Client: The target is a LysR substrate-binding domain-containing protein from Streptosporangiaceae.

Target sequence: MPSFVTALGDRRFDLALAYLPFGDQAAWDVVDARADRVVQVLTSAYAAPDGPRPPLPDRPRLILGWHPTGRWHTPEEVSAAALELAFSGDDAVLGVTRPWGDRPA

Starting minibinder: LHLFISPDEDALRKILTKSGGSYPGKVELNGRIFEVEAVRTDDNGNTYYLLRDPKTDIYLAAVFDKNNRLKFFIFFLKLR

The two are predicted to dock like this:
Amino acid sequence: MPSFVTALGDRRFDLALAYLPFGDQAAWDVVDARADRVVQVLTSAYAAPDGPRPPLPDRPRLILGWHPTGRWHTPEEVSAAALELAFSGDDAVLGVTRPWGDRPA
Amino acid sequence: LHLFISPDEDALRKILTKSGGSYPGKVELNGRIFEVEAVRTDDNGNTYYLLRDPKTDIYLAAVFDKNNRLKFFIFFLKLR
């Protein structure tokens, strides 16, 4: 088990800002167990009509929509939004997710 | 309260593969020096990086799959 789980051991943190676009539920559960506050940063697929359920239903979720001008957001924009949710405890969409046909490539 | 998140996959991959993201070692990300706490590759070709900033005890976990795509990017922080 030479994963970041093993390297972290039993350490706990005050905050985790997690982006696991290809993570399974076990990876999300490791994050959930290691921090008092967790923000789950989720792809725009989670806003699609038949999209997946959020992996951590009791944690704030930030869904990454797209900028209204038709671009993806910068790392700085994503980071600021995620940090804001860590303290507000609210869910949010960054940008827009509708109409779905306008989603950038 | 400090803010440090960079989901810039290309920049992260370039620094970790070029500047010695091997254990033991150091890398610089966004003006911050991290010590490499662990580097592992599993049987499925996933490469795990665990980095620690010794000044703040901020940890960064990054995982790339066998195609060098970012699979996980997690900051763990203490706020005290």

Consultant: Every structure and binding effect here is a computer prediction, not a measurement.

Client: The first step makes the binder mutations D57N and R80H. Asp57, in strand 4, grazes target Phe13, and loop residue Arg80 has no lasting contact. What happens?

Consultant: Computed binding is essentially unchanged, so the starting design remains the incumbent, the best so far. Neither new residue settles against the target, which suggests that these positions contribute little.

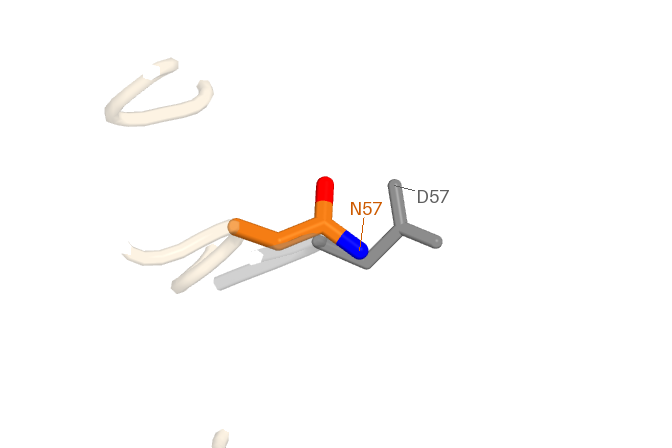
The binder's D57N site, with the old side chain gray and the new one orange; target residues are blue in close-ups, but none is near enough here. Throughout, dashed lines are the polar contacts of just the one model drawn; some don't hold up in repeat predictions, and the text doesn't count them.

Client: What about L1F, D57N and V63I? Loop residue Leu1 rests on target Leu83, while Asp57 and Val63 in strand 4 brush target Phe13 and Phe4, respectively.

Consultant: The set is computed to be unfavorable. No reliable pose emerges, so contacts cannot explain it. D57N was tolerated before, which casts suspicion on the other two.

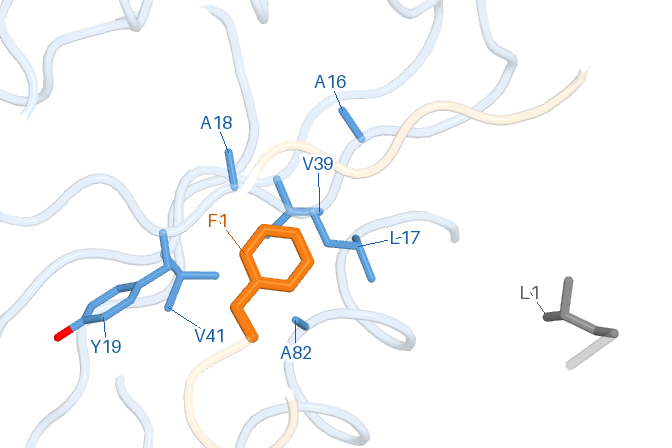
L1F, with the variant overlaid on the earlier pose, near target Leu17, Tyr19, Val41 and Ala82.

Client: And L1M, A61S and F76I? Leu1 meets target Leu83, Ala61 in strand 4 meets target Phe4, and Phe76 in strand 5 lies among target Leu8, Phe13, Ala16 and Val31.

Consultant: Computed binding goes down, and the binder cannot be placed with confidence. Shrinking Phe76 and making position 61 polar may weaken hydrophobic packing, though neither mutation is isolated.

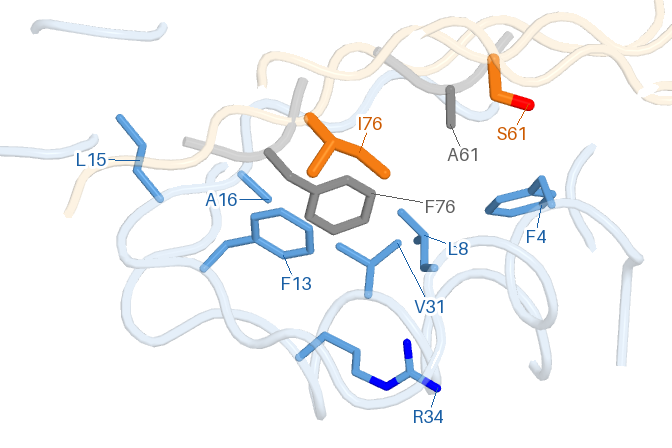
F76I and A61S beside target Phe4, Leu8, Phe13, Ala16 and Val31.

Client: Suppose L1M comes with F73Y. Leu1 touches target Leu83, and Phe73 in strand 5 pairs its backbone with that of target Tyr19.

Consultant: This pair is predicted to be tolerated, without displacing the incumbent. Both contacts survive, plausibly because methionine stays hydrophobic and tyrosine keeps the aromatic ring.

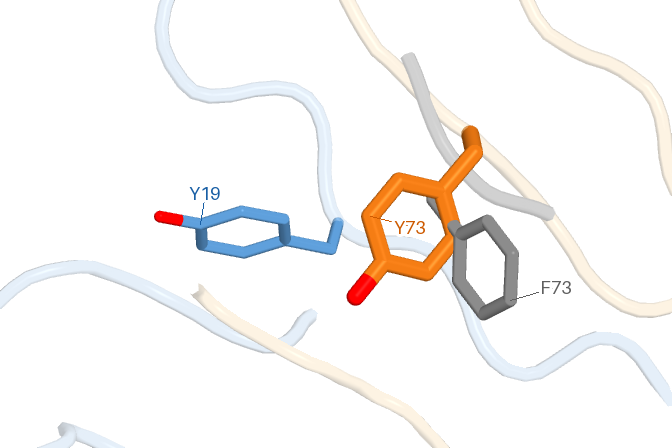
F73Y next to target Tyr19.

Client: How do P7L, A38H and I74F fare? Loop residue Pro7 has no stable contact, Ala38 in strand 2 skims target Ala7, and Ile74 in strand 5 sits against target Phe4, Ala18, Leu20 and Val31.

Consultant: They come out about level by the score and are not kept. Leu7 reaches target Val78, His38 hydrogen-bonds to target Ser3, and Phe74 keeps the same partners. Losses elsewhere, including Leu1 against target Leu83, may cancel the gains.

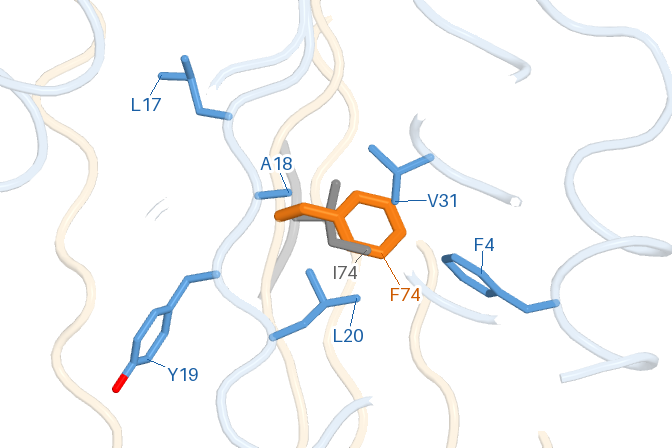
I74F among target Phe4, Ala18, Leu20 and Val31.

Client: Next are Y48R and L50K in strand 3. Tyr48 covers target Ser3 and Phe4, and Leu50 covers target Ala7 and Leu8.

Consultant: Together they are predicted to be damaging. There is no trustworthy pose to inspect, but positive charges probably suit this largely nonpolar patch poorly, since burying a charge means stripping away its water.

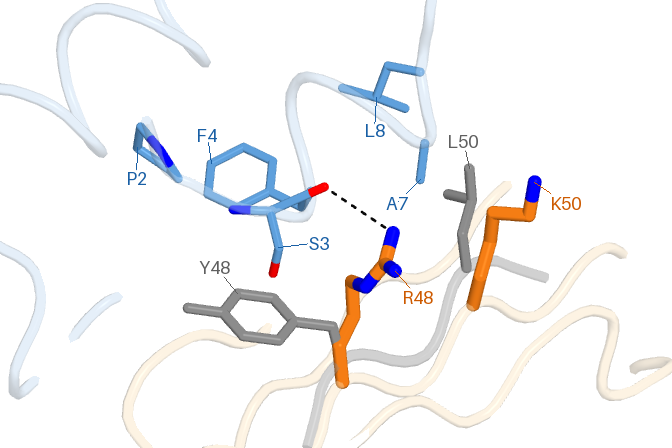
Y48R and L50K near target Ser3, Phe4, Ala7 and Leu8.

Client: What does R40E do alone? Arg40, in strand 2, has no steady partner on the target.

Consultant: Computed binding goes up, and this variant becomes the incumbent. Glu40 only grazes target Ser3, while binder Ser6 and Phe73 gain packing against target Pro75 and Tyr19, respectively. So light a contact explains little; removing a long, positive side chain may be what helps.

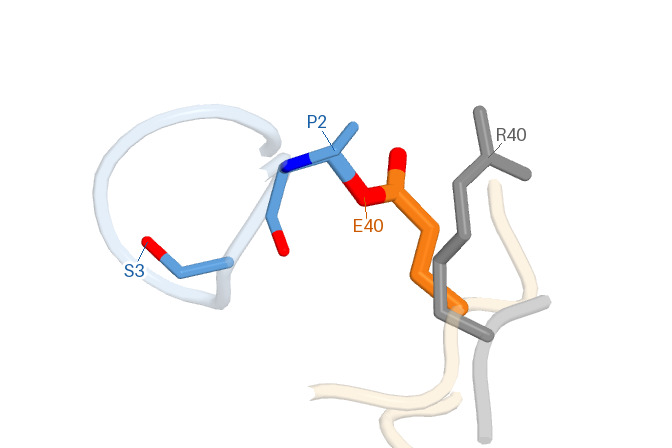
R40E beside target Pro2 and Ser3.

Client: On that background come E9P, A11Y and L77F. Glu9 in a loop and Ala11 in helix 1 lack stable contacts. Leu77 in strand 5 pairs its backbone with target Asp14 and Leu15 and leans on the latter.

Consultant: The trio is computed to be favorable and is carried forward. Pro9 lies against target Trp72, Tyr11 against target Pro75, and Phe77 adds target Leu17 to the old contacts. Proline and aromatic rings often stack well, so any of the three could contribute.

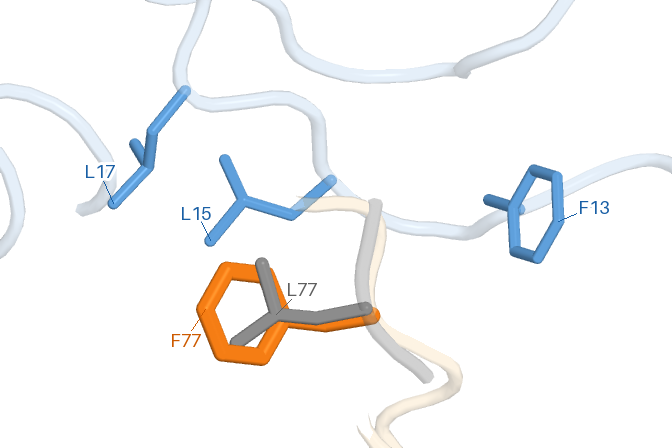
L77F with target Phe13, Leu15 and Leu17.

Client: What of the loop mutations F4L and L79F? Binder Phe4 brushes target Pro75. Leu79 makes a backbone hydrogen bond to target Asp14 and touches that residue and target Phe87.

Consultant: Computed binding holds steady, and the incumbent stays. Leu4 contacts target Pro75 and Glu76, while Phe79 keeps the hydrogen bond and trades target Phe87 for Leu15. It looks like an even exchange of packing.

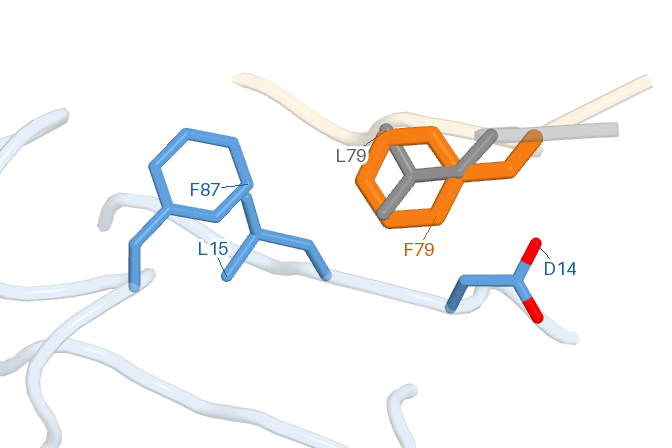
L79F near target Asp14, Leu15 and Phe87.

Client: Then E40K? In the current incumbent, Glu40 lies against target Ser3, Thr6 and Ala7.

Consultant: That mutation is inferior by the score. Lys40 only skims target Ser3 and Thr6, and binder Ala38 loses target Ala7. With both lysine and arginine trailing glutamate, long positive side chains seem ill suited to this end of the target helix.

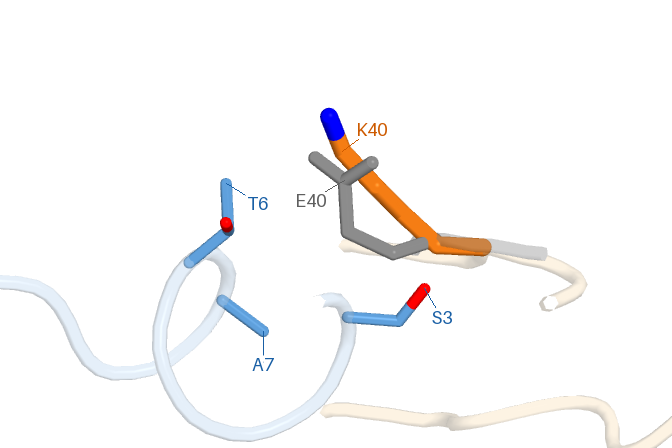
E40K alongside target Ser3, Thr6 and Ala7.

Client: The next step pairs P7W with L50D. Pro7 now touches target Leu64 and Trp72, and Leu50 touches target Leu8 and Arg11.

Consultant: Computed binding goes down. Trp7 finds different partners, target Tyr19, Val41, Pro75 and Val78, and hydrogen-bonds to target Ser79, which binder Leu3 releases. Asp50 contacts only target Ala7. The cost could lie in the rearranged loop contacts, the loss of a hydrophobe at position 50, or both.

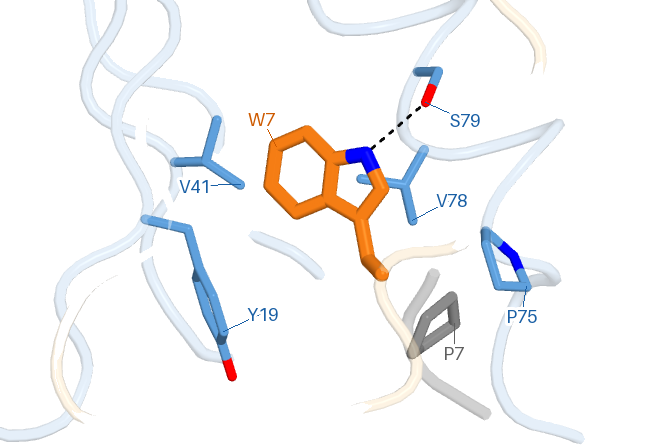
P7W, with the old binder overlaid on the new pose, among target Tyr19, Val41, Pro75, Val78 and Ser79.

Client: How about A38K, L70T and F73Y? Ala38 rests on target Ala7, loop residue Leu70 grazes target Phe22, and Phe73 holds target Tyr19 through backbone pairing and packing.

Consultant: This combination is computed to be unfavorable. All three positions keep their contacts, but binder Glu40 loses target Thr6 and Ala7, and binder Asp8 loses target Trp72. F73Y was tolerated earlier, so one guess is that the longer Lys38 disturbs its strand neighbor Glu40.

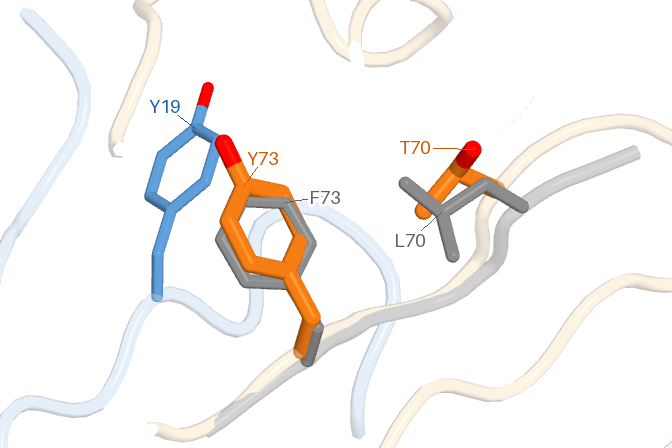
F73Y and L70T, shown with target Tyr19.

Client: And D8N with E40S? Loop residue Asp8 leans on target Trp72, and Glu40 on target Ser3, Thr6 and Ala7.

Consultant: The pair is predicted to be advantageous, giving a new incumbent. Asn8 stays on target Trp72, while Ser40 touches target Thr6 and hydrogen-bonds to target Ser3. Backbone hydrogen bonds also appear from binder Thr41 to target Ser3 and from binder Ser6 to target Tyr19. A small polar residue may let strand 2 settle closer, although D8N could share the credit.

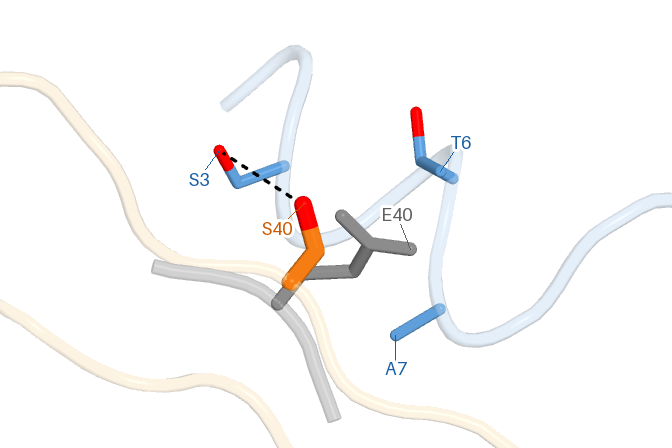
E40S next to target Ser3, Thr6 and Ala7.

Client: What does L50R do by itself? Leu50 still sits against target Leu8 and Arg11.

Consultant: Computed binding goes down sharply. Arg50 contacts target Ala7 and Leu8 and hydrogen-bonds to the backbone of that alanine, but its charge lands near target Arg11. Repulsion probably adds to the cost. Since the lysine and aspartate variants also fell behind, the shared problem may be any charge replacing leucine here.

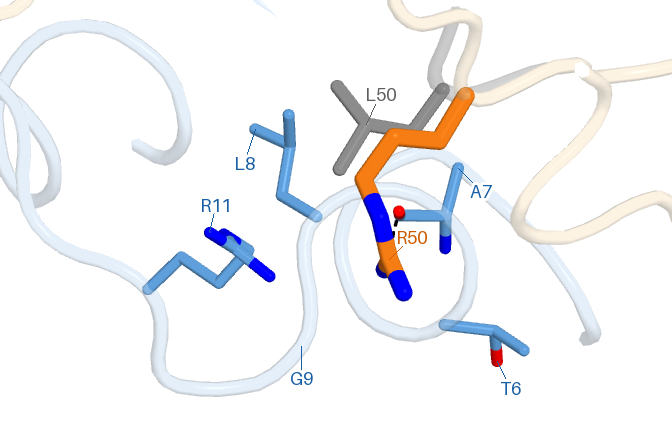
L50R near target Ala7, Leu8 and Arg11.

Client: Consider Y59W and F73L. Tyr59 in strand 4 touches target Phe13, and Phe73 both pairs with and lies against target Tyr19.

Consultant: The variant is inferior by the score. Trp59 spreads over target Leu8, Arg11 and Phe13, but Leu73 keeps only the backbone bond, and binder Ser6 and Pro7 lose contacts too. An aromatic ring at position 73 may help seat that loop, though the tryptophan's effect cannot be separated.

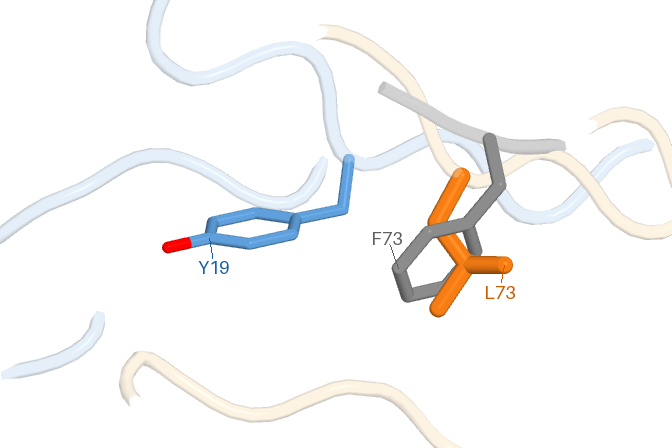
F73L beside target Tyr19.

Client: What follows from L12Q? Leu12, in helix 1, nestles against target Pro21 and Phe22.

Consultant: It is predicted to be damaging. Gln12 leaves both partners and merely brushes target Tyr19. A polar amide is probably a poor substitute for leucine against those nonpolar rings.

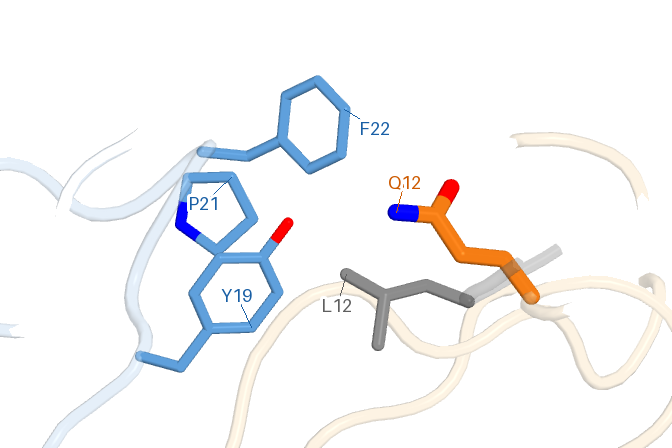
L12Q with target Tyr19, Pro21 and Phe22.

Client: And Y59E with F77I? Tyr59 contacts target Phe13. Phe77 covers target Leu15 and Leu17 while pairing with the backbone of target Asp14 and Leu15.

Consultant: That step is computed to be strongly unfavorable. Glu59 keeps target Phe13 and forms a salt bridge with target Arg11, while Ile77 retains the backbone pairing but loses target Leu17. The salt bridge apparently cannot make up for removing both aromatic rings.

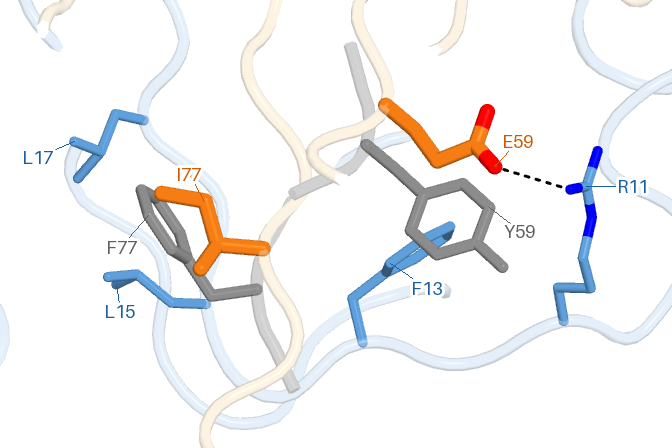
F77I and Y59E among target Arg11, Phe13, Leu15 and Leu17.

Client: What about L3Y, F4M and R80Y, all in loops? Leu3 contacts target Ser79 and Leu83, with a backbone hydrogen bond to the serine. Binder Phe4 skims target Pro75 and Ser79, and Arg80 skims target Asp14.

Consultant: The result is far inferior by the score. Tyr3 keeps the hydrogen bond but loses the packing, Met4 rests on target Pro75, and Tyr80 finds no lasting partner. Binder Ser6 also loses its bond to target Tyr19. Tyrosine may be too bulky at position 3, but that mutation is not isolated.

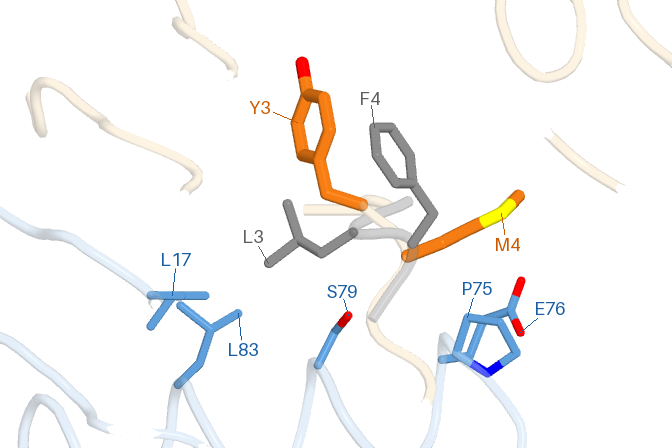
L3Y and F4M near target Pro75, Ser79 and Leu83.

Client: Which design is best overall?

Consultant: The one carrying D8N, E9P, A11Y, R40S and L77F relative to the start. It is far superior to the starting design by the score, and its interface is predicted with confidence.

Final sequence: LHLFISPNPDYLRKILTKSGGSYPGKVELNGRIFEVEAVSTDDNGNTYYLLRDPKTDIYLAAVFDKNNRLKFFIFFFKLR

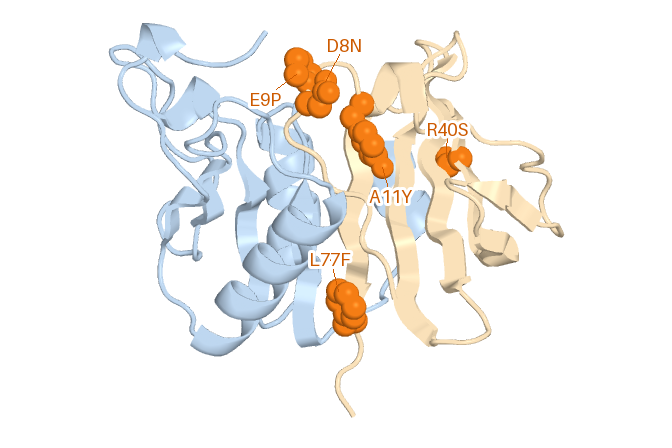
The whole final complex, with the target pale blue, the binder pale orange and the side chains that differ from the start as orange spheres.

Client: So what does this target want from a binder?

Consultant: The predictions favor a strand that pairs through binder positions 73, 75 and 77 with the backbone of target Tyr19, Leu17, Leu15 and Asp14. Binder Phe72, Ile74 and Phe76 cover the adjoining hydrophobic surface, and phenylalanine also appears acceptable at 74. Aromatic rings seem preferred at 73, against target Tyr19, and at 77, reaching target Leu17.

Around that strand, they favor leucine at binder positions 12 and 50, facing target Pro21 and Phe22 and target Leu8 and Arg11, respectively. With less certainty, because those mutations came in groups, they favor binder Leu3 on target Leu83, Pro7 and Pro9 on target Trp72, Tyr11 on target Pro75, and a small hydrogen-bonding residue at 40 beside target Ser3.

They argue against charge at binder position 50, long positive side chains at 40, a polar residue at 12, and probably trimming the rings at 73, 76 or 77. In these models, a new hydrogen bond or salt bridge does not rescue a design that gives up well-placed hydrophobic side chains.